The target is a putative pyridoxamine 5'-phosphate oxidase family protein from the Terrabacteria group.

Target sequence: MNRVVEELKKVKIFYIATVEDDQPRVRPFSSIAEFEGNAYICTGKHKEIYSQISKNPKIELSGMYDGGTWLRVSATLELDERVEAQESVLNDPTGPSQLYKPNDGRFVVYKLTNVKALKYNFYAAPEEIK

Starting minibinder sequence: GEEEIIEAAEEVIEETAGDDSERARKKRRKLRWLIMLLRSLQGMRDAADEEDPGDAADLEFMIKKIANDIEEVAAQ

The predicted pose of the binder on its target:
Amino acid sequence: MNRVVEELKKVKIFYIATVEDDQPRVRPFSSIAEFEGNAYICTGKHKEIYSQISKNPKIELSGMYDGGTWLRVSATLELDERVEAQESVLNDPTGPSQLYKPNDGRFVVYKLTNVKALKYNFYAAPEEIK
Amino acid sequence: GEEEIIEAAEEVIEETAGDDSERARKKRRKLRWLIMLLRSLQGMRDAADEEDPGDAADLEFMIKKIANDIEEVAAQ
């Protein structure tokens, strides 16, 4: 199982940062899936985040564990238009199947590439997730 | 509803307060954490309903998922 997917499922709610020109934008996310060994997130074309990612695909994710420590994941998003990728995300227990359907003209999924993930704590250097 | 789920989880926290076992302490900590997540999402949903209905639907999905997690942990 992809380690980044495992860790994002542990935090349950994470925040995704995008860039609109030179302005950071942040909002909560909860869906994370694995397809072909890679981590995937999703959104809808009607959301502002879609146009932001389309112009600048660099993102960061952050979420808190139940003990108060936290995770950072930096990545570059790559659009995956294949129906199989969409189905894998929607079939994940975290997937937004109540909101979207495959090929509904709105649903999009993204592969995380160039992933760097760090677990932070209050006491020692962060642990890199590989 | 959401409030009933939170109330039931708070009862579990209270009923188990005297149990010092590692398992009971971890369960209470996890329930408190999930309740915090749910309350934060509820606040964001209330604000979104006033300004952006599309964000409210996303938040509603997240709230339902966290509420289900609370029920599962409370029943363990």

All structures and binding effects described here are computational predictions, and none has been measured experimentally.

## Variant 1: F61T

As a variant of the starting design, F61T is predicted to bind about equally well. F61, in the binder's third helix, rests against target G95, P96 and L99. Threonine only grazes target Q98 and L99, while binder K65 gains contact with target T94. The aromatic ring therefore seems dispensable, or its loss is compensated. The edit is not retained.

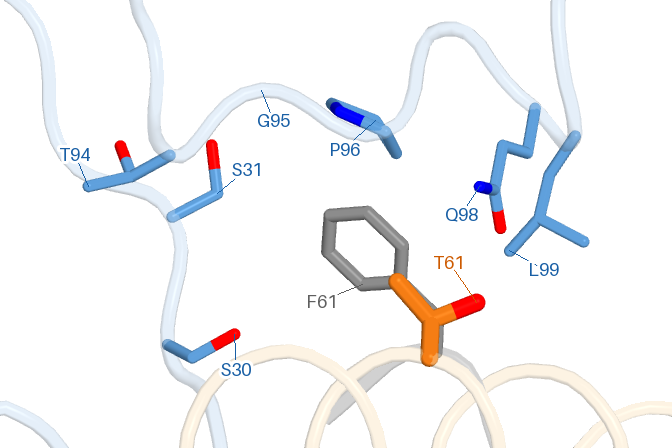
F61T near target G95, P96, Q98 and L99, with the old side chain in gray, the new one in orange and target residues in blue. Each close-up shows one of several predicted models, with close polar atoms joined by dashes; only those that persist from model to model count as bonds in the text.

## Variant 2: K30R

The interaction made by the K30R variant gains predicted strength over the starting design. In the binder's second helix, lysine hardly reaches target D66, whereas arginine forms a salt bridge with it. Binder W33 also gains a hydrogen bond to the backbone of target M64. Arginine's longer reach and broad charged group plausibly outweigh its proximity to the positive target K12. This becomes the best design so far.

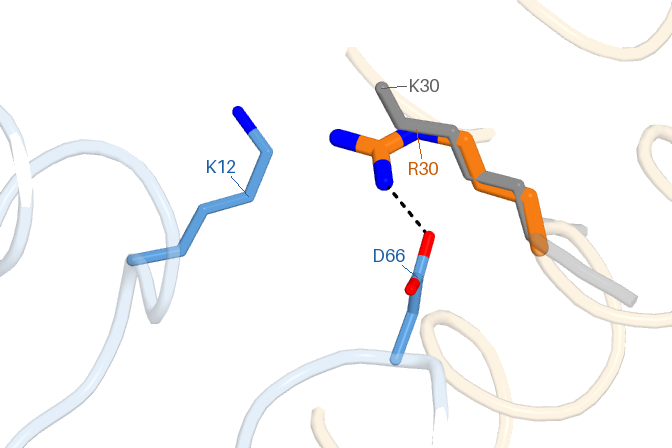
K30R beside target K12 and D66.

## Variant 3: R29Q/R30Y/D55F

In the presence of R29Q/R30Y/D55F, predicted binding appears greatly diminished. Before the edits, binder R29 and R30 in the second helix pair with target D66, and binder D55 in the third pairs with target K47. The neutral replacements cannot form these salt bridges, and the variant cannot be placed reliably on the target. Lost charge pairing is a possible cause, but no single edit can be blamed, and all are discarded.

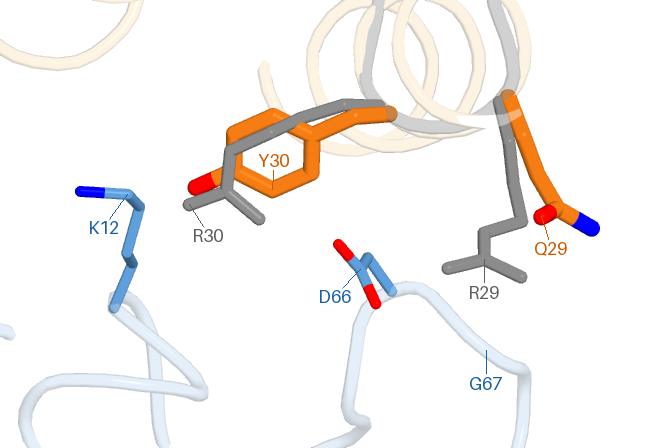
R30Y and R29Q near target K12, D66 and G67, with the variant overlaid on the earlier design's pose.

## Variant 4: A48G

A48G makes predicted binding stronger. The position lies in the loop between the binder's second and third helices, and neither residue holds a lasting contact with the target. The only new feature, binder E51 approaching the similarly charged target E48, does not explain the gain. Glycine may let the loop turn more comfortably. The edit joins K30R in the best design so far.

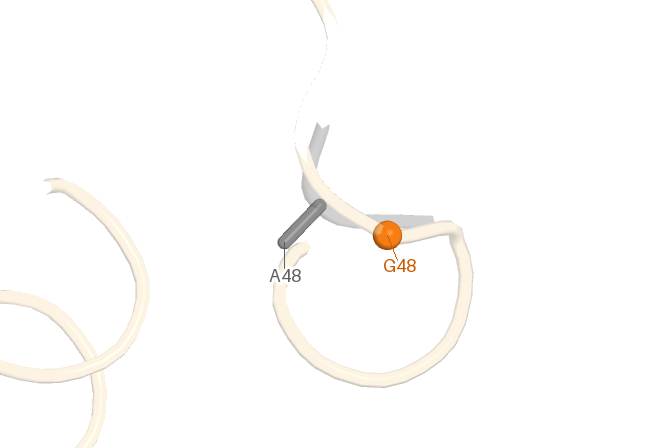
A48G, with no target residue close enough to be drawn.

## Variant 5: E51Y

The E51Y variant is judged about equivalent to the best design so far in predicted binding. Tyrosine removes the negative charge that this binder loop residue places near target E48, but finds no stable contact of its own. Any repulsion there is probably minor, and E51 stays.

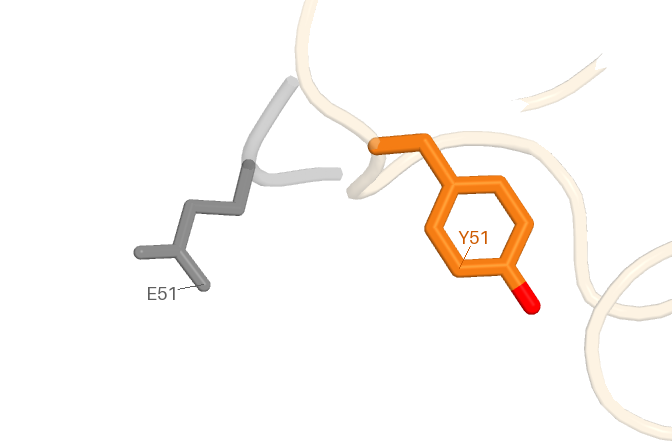
E51Y, with the old binder overlaid on the new pose and no target residue close enough to be drawn.

## Variant 6: W33Q

W33Q appears highly detrimental to predicted binding. From the binder's second helix, W33 lies against target V11, K12, M64, Y65 and D66, and hydrogen bonds to the backbone of M64 and Y65. With glutamine, no dependable binding arrangement emerges. Glutamine can form hydrogen bonds but lacks the broad, rigid indole surface, which suggests that polarity alone is insufficient here. W33 is kept.

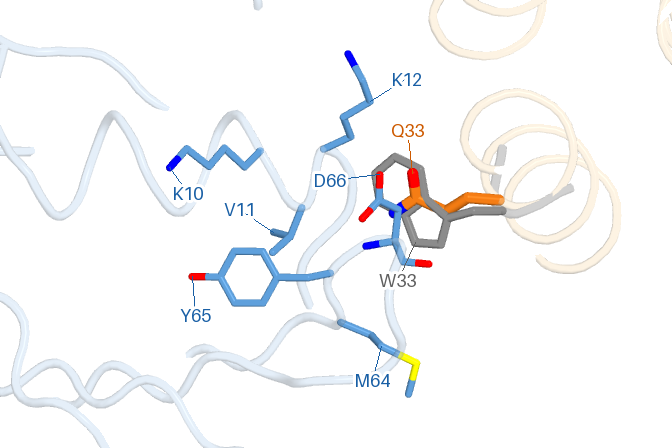
W33Q among target V11, K12, M64, Y65 and D66.

## Variant 7: R30K/F61Y/D69E

R30K/F61Y/D69E is predicted to be a much weaker binder than the best design so far. Returning to lysine gives up the salt bridge from position 30 to target D66. In the third helix, Y61 preserves phenylalanine's contacts with target P96, Q98 and L99 and adds a hydrogen bond to the G95 backbone, while E69 maintains the salt bridge to target K12.

Elsewhere, binder K65 loses its hydrogen bond to the target P93 backbone, and binder I66 loses contact with target K12. Undoing K30R probably contributes, although the three effects cannot be separated. None of these edits is adopted.

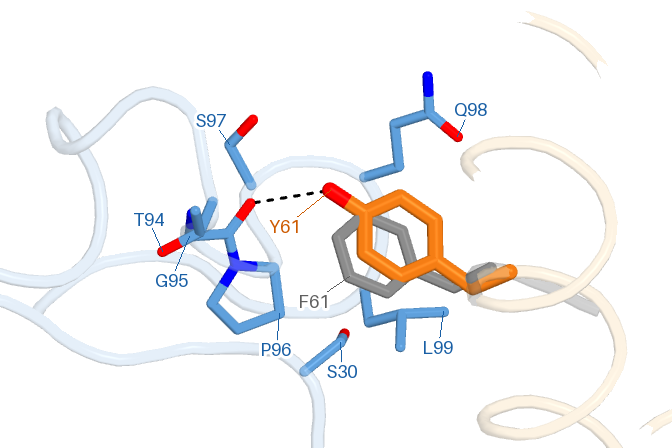
F61Y beside target G95, P96, Q98 and L99.

## Variant 8: W33L

The interaction made by the W33L variant loses much of its predicted strength against the best design so far. Tryptophan's contacts around target K12, M64 and Y65 give way to an uncertain placement of the binder. Leucine is hydrophobic, but it is smaller and has no side-chain hydrogen-bond donor. Together with W33Q, this suggests that the site needs tryptophan's combination of size, shape and polarity. The edit is rejected.

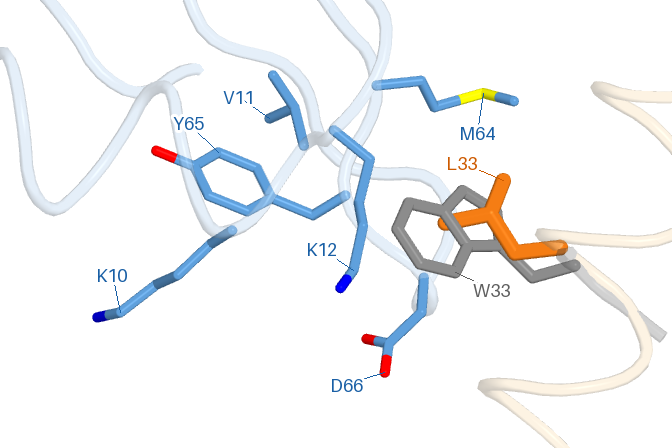
W33L among target V11, K12, M64, Y65 and D66.

## Variant 9: M36V

In the presence of M36V, predicted binding appears diminished. M36, in the binder's second helix, lightly brushes target M64, and the shorter valine makes no persistent contact. Even this marginal hydrophobic contact may be useful, though valine's lower preference for helices could also account for the decline. Methionine remains.

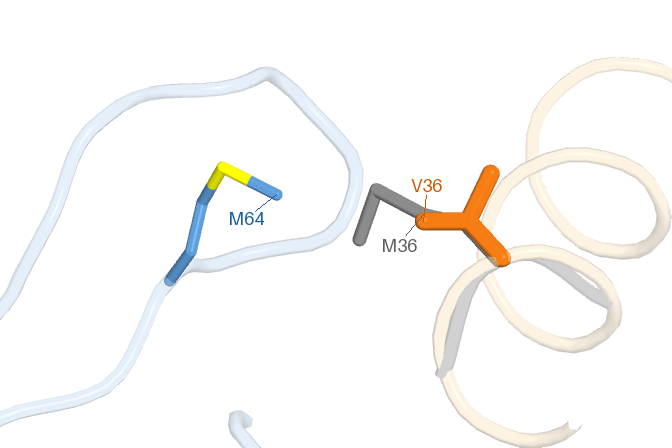
M36V near target M64.

## Variant 10: K65M

K65M makes predicted binding stronger. In the best design so far, this third-helix lysine hydrogen bonds to the backbone of target P93. Methionine instead settles against target S30, and binder F61 loses contact with target L99. A flexible, uncharged side chain may suit this spot because it can approach the target closely without the cost of stripping water from a charge. K65M is carried forward with K30R and A48G.

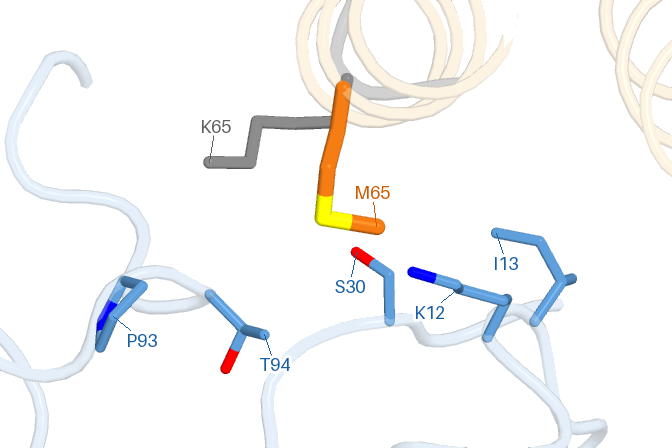
K65M near target S30, P93 and T94.

## Variant 11: M62L

Compared with the best design so far, the M62L variant is judged far worse in predicted binding. M62 extends from the binder's third helix to target I13, P28, F29 and S30. Leucine retains these contacts except for F29. Since both residues are hydrophobic and similar in volume, shape is the likely difference: unbranched methionine may reach where leucine cannot. M62 is preserved.

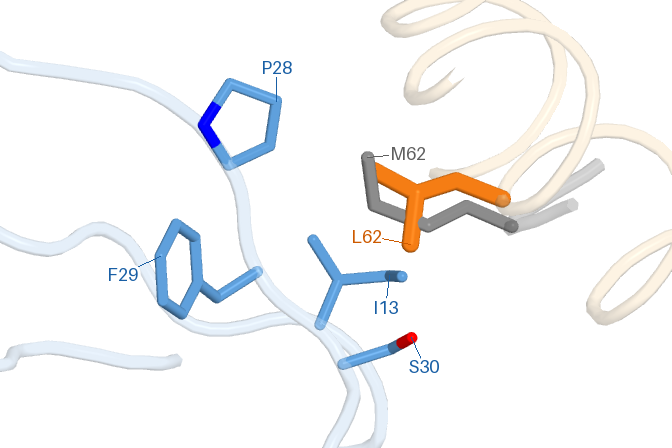
M62L against target I13, P28, F29 and S30.

## Variant 12: D55E

D55E appears strongly detrimental to predicted binding. Both acids form a salt bridge from the binder's third helix to target K47, so the local contact does not explain the loss. Farther away, binder W33 loses its hydrogen bond to the target M64 backbone, and binder L41 separates from target P28. Maintaining the charge pair with a longer side chain may shift the binder unfavorably. The edit is dropped.

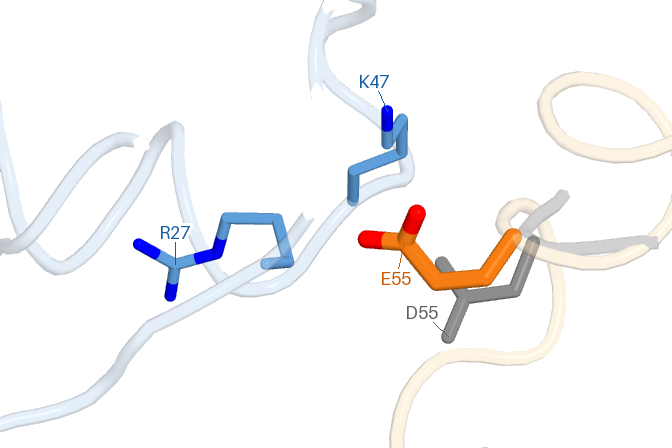
D55E near target R27 and K47.

## Variant 13: L37G

As a variant of the best design so far, L37G is predicted to bind far more weakly. L37, in the binder's second helix, makes a hydrophobic contact with target I13, and the glycine variant has no reliably modelled position on the target. Removing the side chain probably leaves a gap, and glycine may also destabilize the helix that carries W33. Leucine stays.

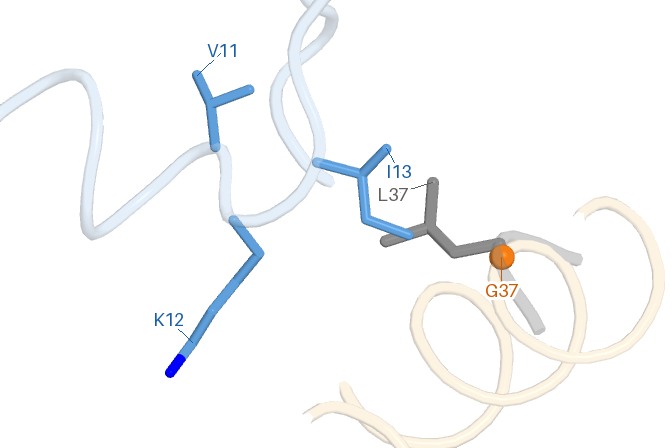
L37G near target V11, K12 and I13.

## Variant 14: G1D/E50Y/F61I

The interaction made by the G1D/E50Y/F61I variant gains predicted strength over the best design so far. Binder positions 1, at the N terminus, and 50, in the loop, have no sustained target contact before or after. At position 61, phenylalanine's contact with target P96 is exchanged for isoleucine's with Q98 and L99. Binder E51 gains a salt bridge to target R27 and binder W33 gains contact with target M64, while binder L41 loses target P28.

Isoleucine may fit the target loop better, or E50Y may reposition neighboring E51, but no variant isolates either effect. All three edits are carried forward.

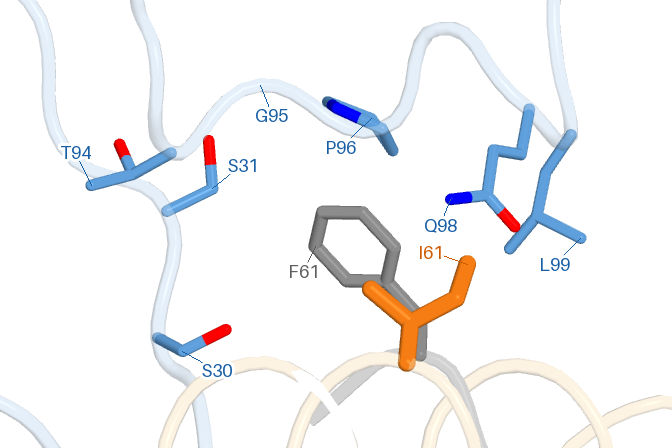
F61I beside target P96, Q98 and L99.

## Variant 15: D55Q

In the presence of D55Q, predicted binding appears enhanced. The salt bridge to target K47 is replaced by glancing contacts with target R27, P28 and K47. Binder L41 regains target P28, binder W33 loses its close fit against target M64, and binder D52 is no longer flagged as an unfavorable charge near target E48.

Glutamine is about as long as glutamate, so length alone is unlikely to explain the D55E result. A neutral amide may let the binder settle without the constraint of a charge pair, particularly as binder D58 also engages target K47. D55Q enters the best design so far.

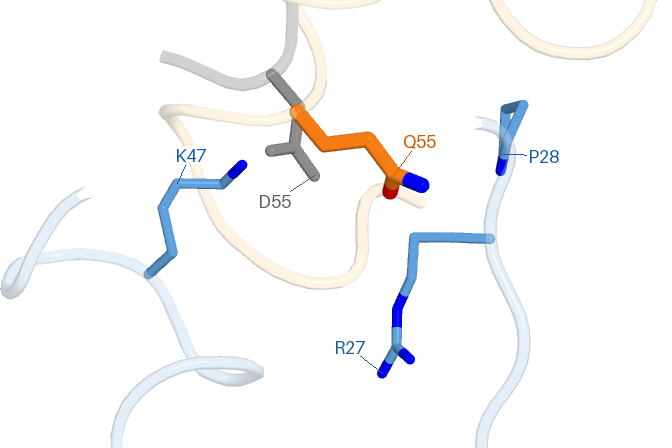
D55Q near target R27, P28 and K47.

## Variant 16: W33N

W33N makes predicted binding much weaker. Tryptophan contacts target V11, K12, Y65 and D66 and hydrogen bonds to the M64 and Y65 backbone, whereas asparagine leaves the complex without a trustworthy model. Like glutamine and leucine, it presumably covers too little of this surface. W33 is again retained.

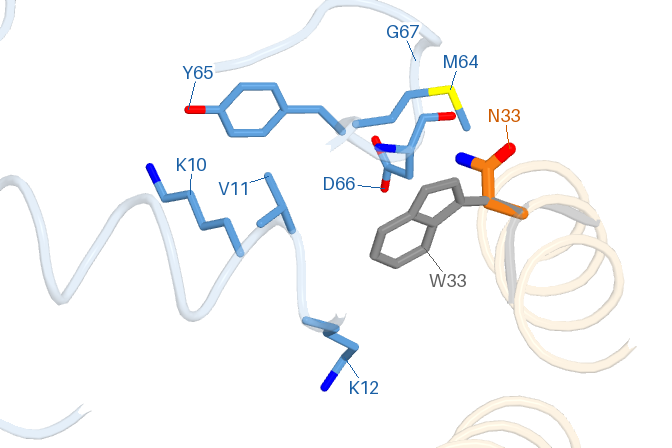
W33N near target V11, K12, M64, Y65 and D66, with the variant overlaid on the earlier design's pose.

## Variant 17: D52Y

Set against the best design so far, the D52Y variant is judged worse in predicted binding. D52, in the binder's loop, nestles against target K47 and E48 and hydrogen bonds to the E48 backbone. Tyrosine contacts target K47 and I49 but loses that bond. A short carboxylate is well suited to accepting a backbone hydrogen bond, and added bulk apparently does not compensate. The edit is not kept.

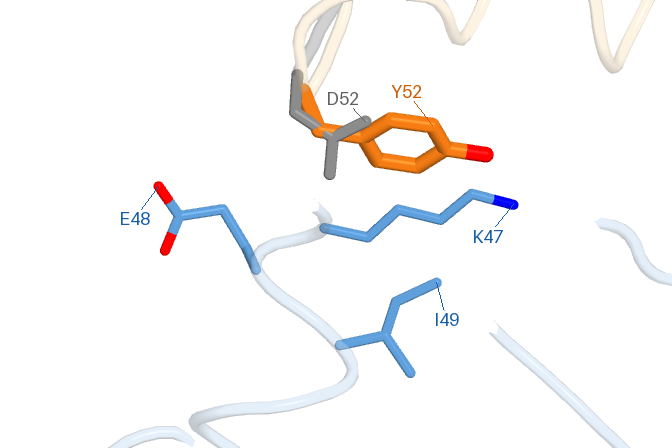
D52Y beside target K47, E48 and I49.

## The final design and the target's preferences

The best design overall is variant 15, which carries G1D/K30R/A48G/E50Y/D55Q/F61I/K65M. It is predicted to bind far better than the starting design, and its interface is modelled with confidence.

Final minibinder sequence: DEEEIIEAAEEVIEETAGDDSERARKKRRRLRWLIMLLRSLQGMRDAGDYEDPGQAADLEIMIKMIANDIEEVAAQ

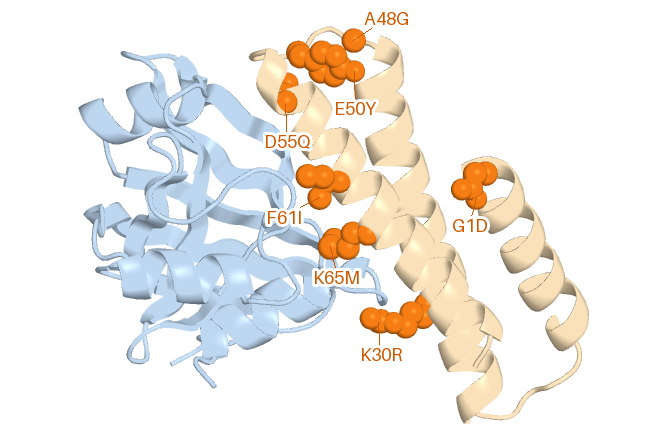
The final complex, with the target in pale blue, the binder in pale orange and side chains that differ from the start as orange spheres.

The predictions favor a hydrophobic center with closely matched shapes. They call for tryptophan at binder position 33, spanning target V11, K12 and the M64 to D66 segment, leucine at 37 against target I13, and methionine at 62 reaching target F29. Methionine is also preferred at 36, by target M64, and at 65, by target S30. Binder L34, L41, M44 and I66 extend this surface, although they are not varied. Position 61 does not appear to need an aromatic ring.

Around this center, the predictions favor arginine at binder position 30 for target D66, aspartate at 52 for the target E48 backbone, neutral glutamine at 55 and glycine at loop position 48. Binder R29, E51, D58 and D69 form further salt bridges with target D66, R27, K47 and K12, respectively, though their individual value is not established. The predictions argue against shrinking W33, M36 or L37, placing tyrosine at 52, and assuming that conservative edits such as M62L or D55E are harmless.